Designing a nanobody against a Sphingomonas NIPSNAP family protein

The nanobody covers a surface of its target, a NIPSNAP family protein from Sphingomonas, where a helical region lies beside a strand. The helical part exposes aromatic and aliphatic side chains among basic ones, while the strand is rich in arginine. All structures and binding effects described here, however plausible, are computed predictions and have not been measured.

Target sequence: MAKITITDIIDAAPGRAAEVHKAYMDDYAPTARARGMELEQALISPPIYLTGQSNRLTFVWSVPDTAGFWKARLGGAGMPAVRGFWAKIAPLVVWRDRRAHEEAAAHV

Starting nanobody: QVQLQESGGGLVQAGGSLRLSCAASGSTSSIDYMGWYRQAPGKEREQVAGIVLGVLTIYADSVKGRFTISRDNDTVYLQMNSLKPEDTAVYYCAAFELNLRNLIKEKEYWGQGTQVTVSS

Residues are numbered sequentially along each chain, not by an antibody scheme, and every mutation is in the binder. In the starting design, CDR2 rests on target Trp70, while binder Tyr33, Gln47 and Phe96 gather around target Leu74. CDR3 reaches the target strand from Arg96 to Arg99, and its Glu106 and Glu108 form salt bridges with target Arg73 and Arg83, respectively. Each variant is made from, and compared with, the best design so far.

1. Mutating Tyr33 to Phe, Asn99 to Leu, Arg101 to Ser and Asn102 to Leu makes predicted affinity fall. In the starting design, these positions respectively touch target Leu74 and form hydrogen bonds with target Arg73, Arg99 and Asp97. The variant cannot be placed reliably, so its contacts are unknown. Leucine cannot reproduce the side-chain bond of Asn102, but any of the mutations could contribute.

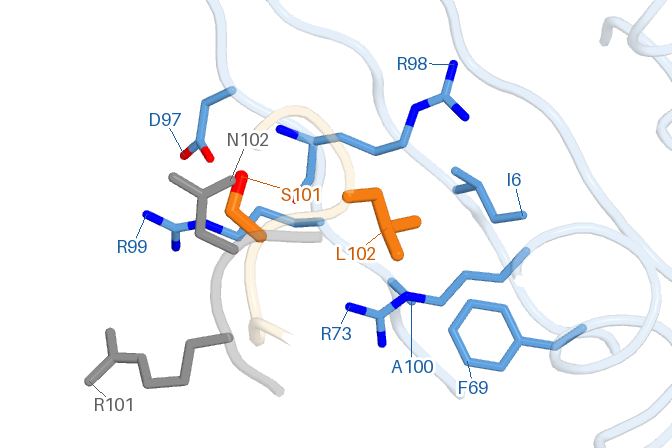
Asn102 to Leu and Arg101 to Ser, with the variant laid onto the earlier pose, showing old side chains in gray, new ones in orange and target residues, including Arg73, Asp97 and Arg99, in blue. The close-ups each come from a single predicted structure, whose polar contacts are dashed; the discussion ignores those that don't recur across predictions.

2. With Tyr59 mutated to Lys in CDR2, the design ranks about the same. Tyrosine only grazes target Lys71, whereas the lysine forms a hydrogen bond to it through the binder's backbone. Such a bond does not need a particular side chain, and here it brings no evident advantage.

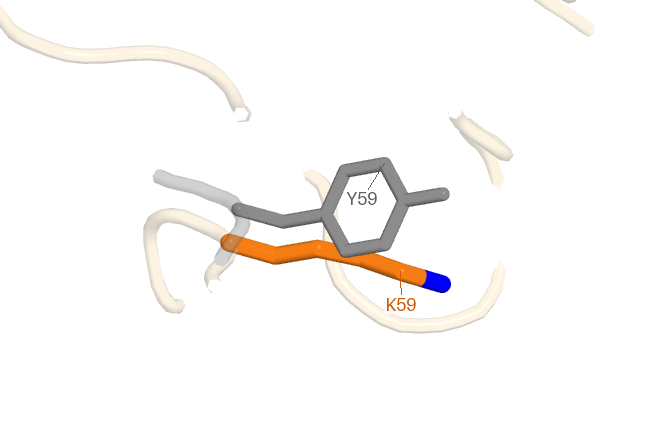
Tyr59 to Lys, with no target residue near enough to be drawn.

3. Phe96 to Val in CDR3 leaves predicted affinity essentially unchanged. The ring lies against target Leu74 and Ala77, while valine scarcely reaches Leu74. Binder Glu108 picks up contact with Ala77, and binder Arg101 loses its backbone bond to target Arg99. The aromatic ring appears dispensable in this setting.

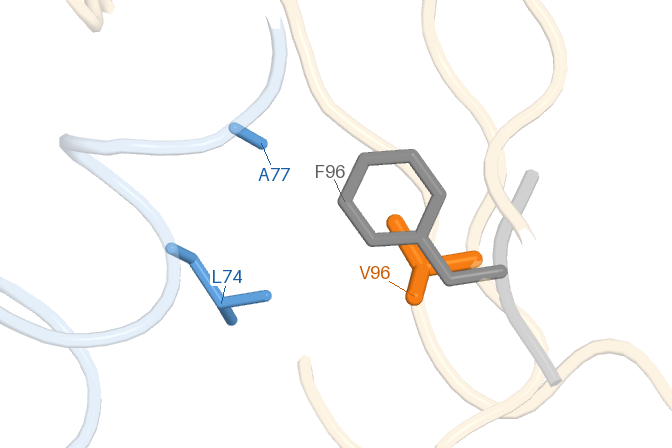
Phe96 to Val beside target Leu74 and Ala77.

4. Together, Tyr33 to Pro, Leu100 to Val, Leu103 to Ala and Glu108 to Ile leave the modelled interaction about as strong as before. Leu103 lies against target Phe69, Arg73, Arg98 and Arg99 and pairs with the Arg98 backbone, but alanine retains only the packing against Arg98. Ile108 gives up the salt bridge to target Arg83 and meets Ala77, Pro33 adds contact with target Trp70, and Val100 loses a marginal hold on the target. The new nonpolar contacts may offset the losses.

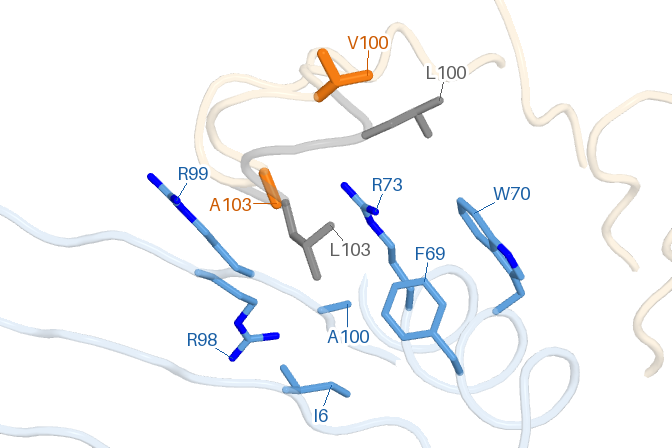
Leu103 to Ala and Leu100 to Val near target residues including Phe69, Trp70, Arg73 and Arg98.

5. The variant with Leu98 to Lys and Asn102 to Met ranks worse. No dependable binding geometry emerges, so only the old contacts offer clues. Lysine brings a charge to where leucine rests on target Trp70 and the positive Arg73, and methionine lacks the amide that bonds to target Asp97. Either change could be costly.

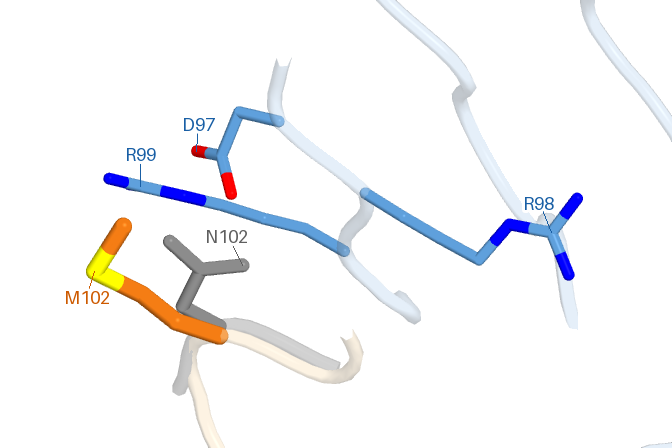
Asn102 to Met with target Asp97, Arg98 and Arg99.

6. When Ile104 in CDR3 is mutated to Thr, predicted affinity holds steady. Isoleucine touches target Arg96, and threonine extends that contact to Asp97 and Arg98. Binder Asn102 also settles against Asp97 and bonds to the Arg98 backbone. These gains may be balanced by losses, as binder Gln47 leaves target Gly75 and binder Asn99 loses its backbone bond to target Arg73.

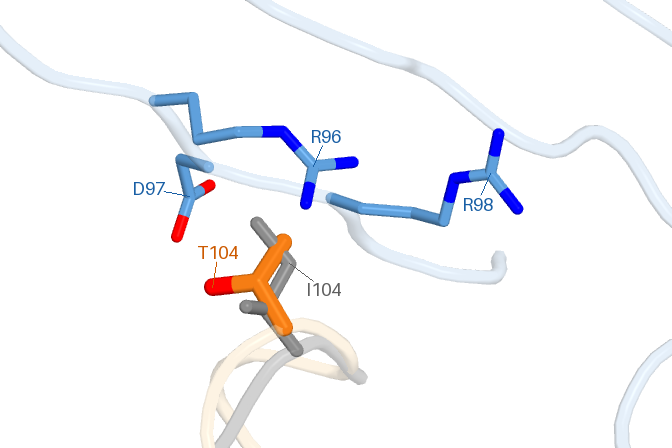
Ile104 to Thr alongside target Arg96, Asp97 and Arg98.

7. When Ile104 is mutated to Ala, predicted affinity rises. Alanine still touches target Arg96, and the surrounding changes resemble those with threonine, except that binder Asn102 now bonds to the backbone of target Arg96 as well as Arg98. A small, unbranched side chain probably lets the loop sit better against the strand. This variant becomes the best design so far, and Ala104 is carried forward.

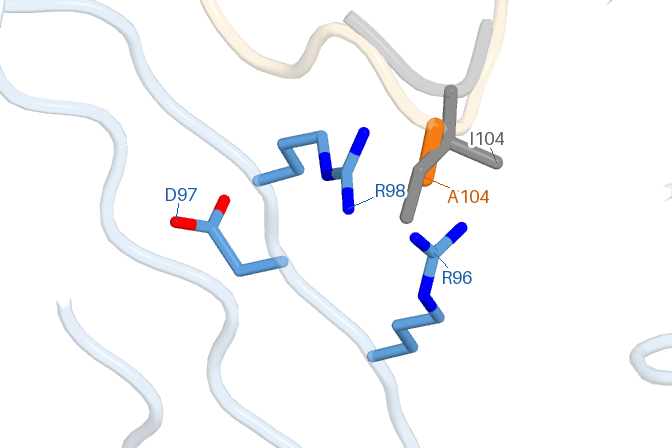
Ile104 to Ala alongside target Arg96, Asp97 and Arg98.

8. With Leu98 to Ile, Asn102 to Thr, Ala104 to Trp and Lys107 to Ile, the modelled interaction gets weaker. Thr102 only brushes the strand, losing the hydrogen bonds of asparagine. Trp104 spreads over target Arg96 to Arg98 and bonds to the Arg96 backbone, apparently without making up the difference. Ile98 keeps target Trp70 but loses Arg73, and position 107 has no lasting contact either way. The loss at position 102 is a plausible cause, though it is not isolated.

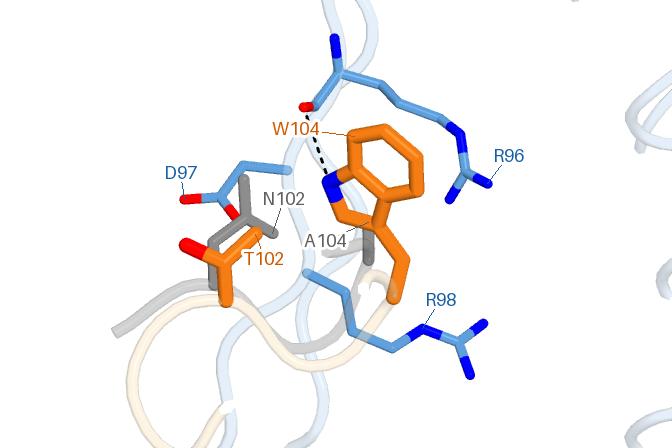
Asn102 to Thr and Ala104 to Trp with target Arg96, Asp97 and Arg98.

9. Asn102 to Tyr, made alone, ranks worse. The ring lies against target Asp97 and Arg99, but the hydrogen bonds to Asp97 and to the strand backbone disappear, and binder Ala104 loses target Arg96. Added contacts on the helix do not compensate. This suggests that the strand is better served by a compact amide, which can both donate and accept hydrogen bonds, than by a broad ring.

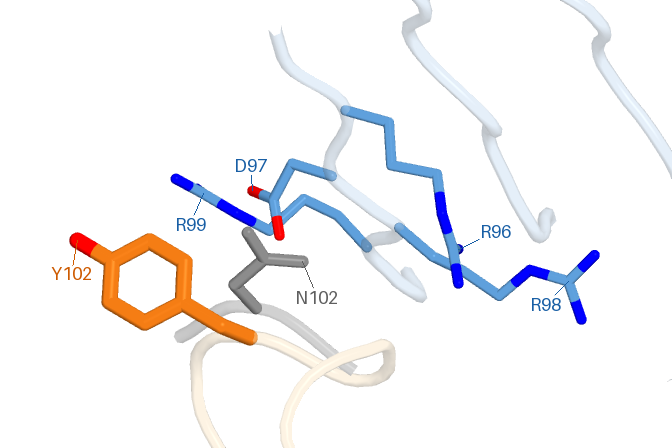
Asn102 to Tyr beside target Arg96 to Arg99.

10. Mutating Leu103 to Gly, Ala104 to Glu, Lys105 to Pro and Glu106 to Ser causes predicted affinity to fall. Glu104 forms salt bridges with target Arg73 and Arg98, but Ser106 gives up the existing bridge to Arg73, and Pro105 merely skims target Leu74. Gly103 loses the leucine's packing and backbone pairing, while binder Arg101 and Asn102 also lose bonds to the strand. Glycine and proline so close together may reshape the loop.

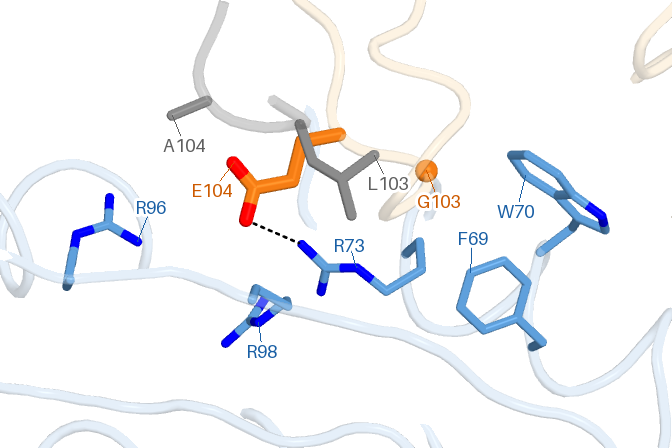
Leu103 to Gly and Ala104 to Glu, with the old binder laid onto the new pose, near target Phe69, Trp70, Arg73, Arg96 and Arg98.

11. Combining Ile58 to Phe in CDR2 with Glu106 to Met in CDR3 makes little difference to predicted affinity. Ile58 touches only target Trp70 in the best design so far, whereas phenylalanine also covers Lys71 and Leu74. Methionine lies along target Arg73 in place of the salt bridge. Binder Tyr37 and Trp110 lose target Ala77, so gains and losses may cancel, and the variant is not kept.

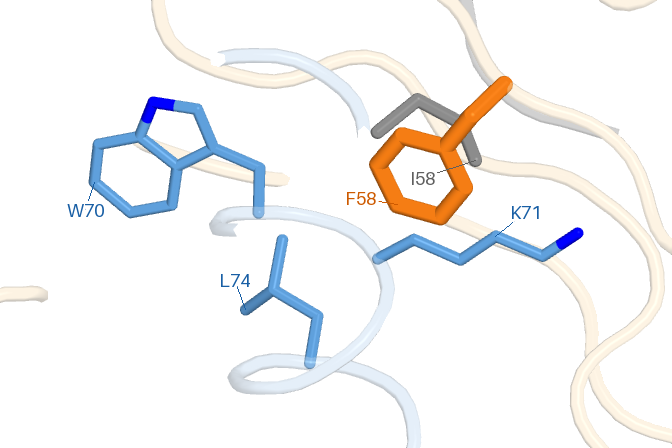
Ile58 to Phe with target Trp70, Lys71 and Leu74.

12. When Ile58 to Phe and Glu106 to Met are joined by Leu98 to Ile and Lys105 to Trp, the modelled interaction gets stronger. Phe58 again covers target Trp70, Lys71 and Leu74, and Met106 now reaches past target Arg73 to Leu74 and Ala77. Ile98 keeps Trp70 but leaves Arg73, Trp105 makes glancing contact with target Arg73 and Arg96, and binder Gln47 bonds to the Lys71 backbone. Comparison with variant 11 points to Ile98, Trp105 or both, perhaps through better seating of the methionine. All four mutations are carried forward.

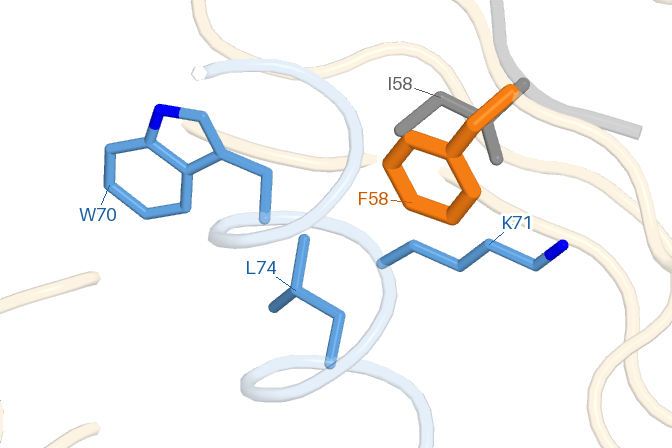
Ile58 to Phe in this combination, beside target Trp70, Lys71 and Leu74.

13. Met106 to Gln together with Glu108 to Trp ranks far worse. The variant has no trustworthy placement on the target. It replaces a nonpolar side chain lying across target Arg73, Leu74 and Ala77 with a polar one, and the partner of target Arg83 with a bulky ring. This result alone cannot separate their effects.

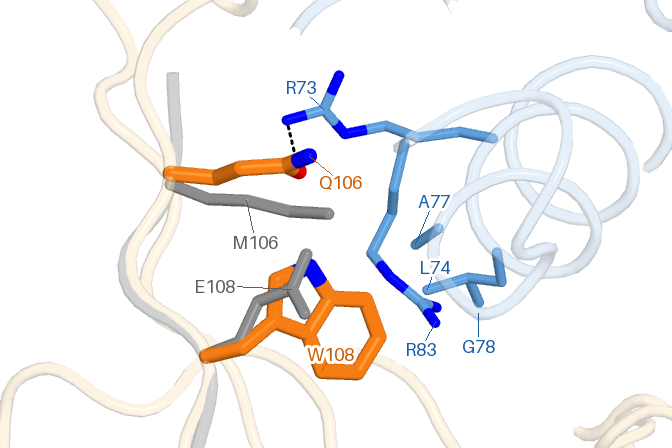
Met106 to Gln and Glu108 to Trp near target Arg73, Leu74, Ala77, Gly78 and Arg83.

14. With Phe58 to Ile and Met106 to Ser, predicted affinity falls sharply. Isoleucine retains the ring's partners and adds target Ala67, whereas serine keeps none of the methionine's contacts. Binder Gln47 also loses its bond to target Lys71. The space left at position 106 is the likelier explanation, although a contribution from position 58 cannot be excluded.

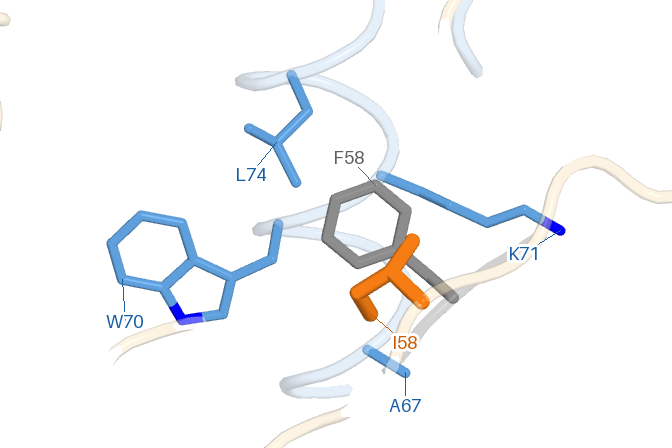
Phe58 to Ile with target Ala67, Trp70, Lys71 and Leu74.

15. Glu108 to Trp by itself makes the modelled interaction much weaker. The salt bridge to target Arg83 gives way to packing against Leu74 and Ala77, while binder Gln47 and Val52 lose contacts on the helix. This mutation could therefore account for variant 13. Since Ile108 in variant 4 also loses the bridge without a net penalty, the bulk of tryptophan may matter in addition to the missing charge.

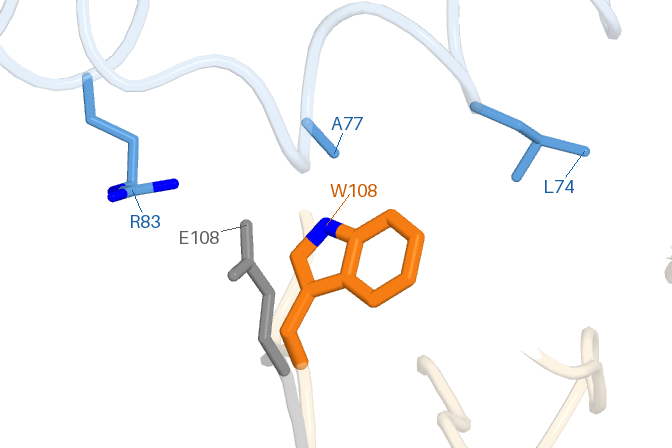
Glu108 to Trp near target Leu74, Ala77 and Arg83.

16. Mutating Asn102 to Gly gives a design that ranks far worse. Its position on the target is too uncertain to describe. Glycine removes the amide that bonds to target Asp97 and the backbone of Arg96 and Arg98, and it adds flexibility, so the loop probably loses an anchor on the strand.

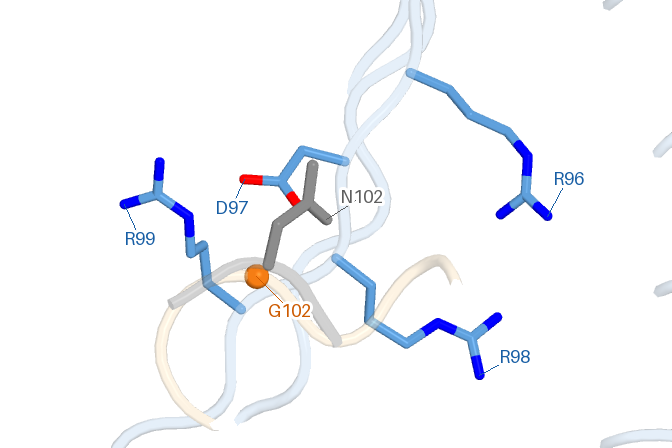
Asn102 to Gly beside target Arg96 to Arg99.

17. After Phe58 is mutated to Asp and Asn102 to Lys, predicted affinity falls steeply. Again no reliable arrangement of the complex emerges. Aspartate would put a charge against target Trp70 and Leu74, and lysine would replace the amide with a long, positive side chain among the target's arginines. Both seem unfavorable, but their shares are unknown.

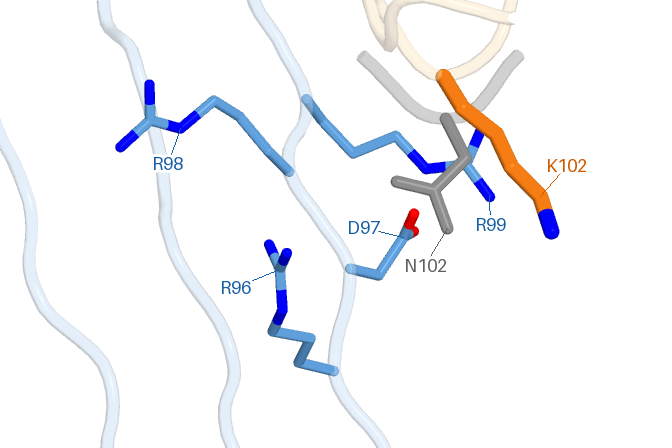
Asn102 to Lys beside target Arg96 to Arg99.

18. With Leu103 to Ile, the modelled interaction gets weaker. The backbone hydrogen bonds to target Arg73 and Arg98 survive, as does packing against Phe69, Arg98 and Arg99, but contact with target Trp70 and Ala100 is lost. Branching nearer the backbone may fit poorly between helix and strand. Lost packing alone is a doubtful explanation, because alanine is tolerated here among the mutations of variant 4.

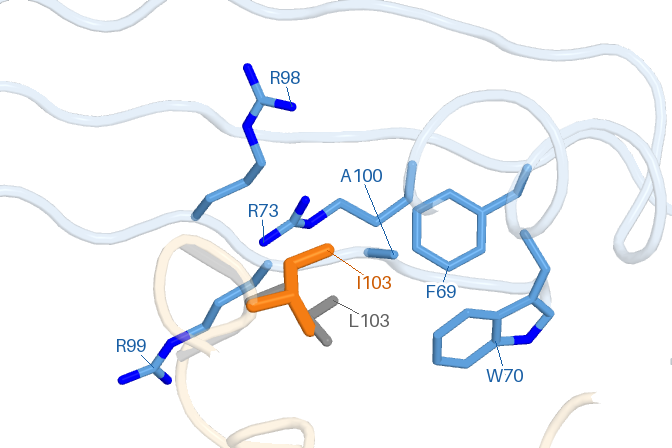
Leu103 to Ile among target Phe69, Trp70, Arg73, Arg98, Arg99 and Ala100.

19. On mutating Asp32 to Lys in CDR1 and Asn99 to Asp in CDR3, predicted affinity rises. Neither position holds a lasting contact with the target before or after. Elsewhere, binder Tyr33 shifts from target Leu74 to Trp70, and binder Tyr37 and Glu108 gain target Ala77, while binder Val52 loses Leu74 and Asn102 loses its hydrogen bond to target Asp97. These contacts do not clearly explain the gain, which may reflect loop shape or longer-range electrostatics. Both mutations are kept.

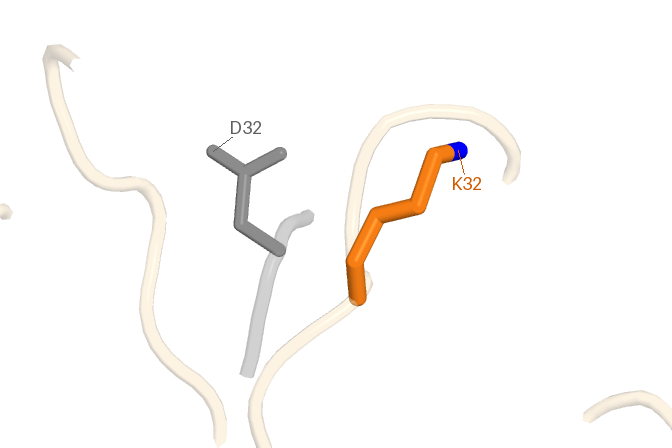
Asp32 to Lys, with no target residue near enough to be drawn.

Variant 19 is the best design overall. It ranks far better than the starting nanobody, and its interface is predicted with confidence. It carries Asp32 to Lys, Ile58 to Phe, Leu98 to Ile, Asn99 to Asp, Ile104 to Ala, Lys105 to Trp and Glu106 to Met.

Final nanobody: QVQLQESGGGLVQAGGSLRLSCAASGSTSSIKYMGWYRQAPGKEREQVAGIVLGVLTFYADSVKGRFTISRDNDTVYLQMNSLKPEDTAVYYCAAFEIDLRNLAWMKEYWGQGTQVTVSS

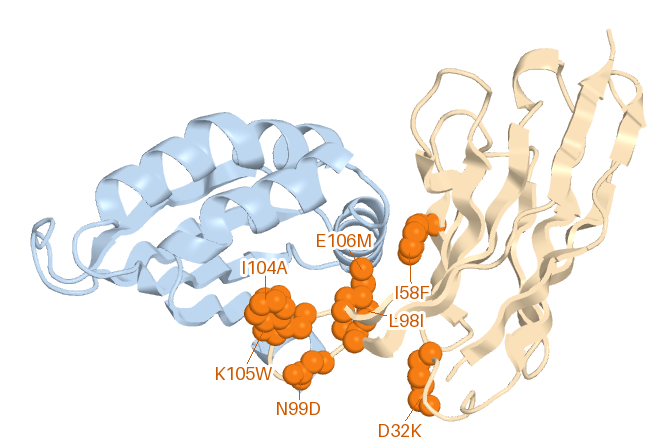
The whole final complex, with the target in pale blue, the binder in pale orange and the side chains that differ from the start as orange spheres.

The predictions favor a binder that meets the target strand with hydrogen bonds and covers the helix with nonpolar side chains. Along the strand, they favor asparagine at binder position 102 to engage the backbone of target Arg96 and Arg98, leucine at 103 to fit beside target Phe69, and a small residue such as alanine at 104. Over target Trp70, Arg73 and Leu74, the favored set is binder Phe58, Ile98 and Met106, accompanied by Trp105, although the evidence supports these only as a group. The same caution applies to binder Lys32 and Asp99, which lie outside the direct contacts. Binder Glu108 pairs with target Arg83, and the framework residues Tyr37, Gln47 and Trp110 add contacts whose importance is untested.

The predictions argue most consistently against replacing binder Asn102, since every variant that does so ranks worse. They also disfavor isoleucine at 103 and tryptophan at 108. With less certainty, because these mutations come only in combinations, they discourage aspartate at 58, lysine at 98, serine at 106, and glycine at 103 with proline at 105. Extra contact does not by itself raise predicted affinity, and it seems a poor exchange when it costs the hydrogen bonds to the target strand's backbone.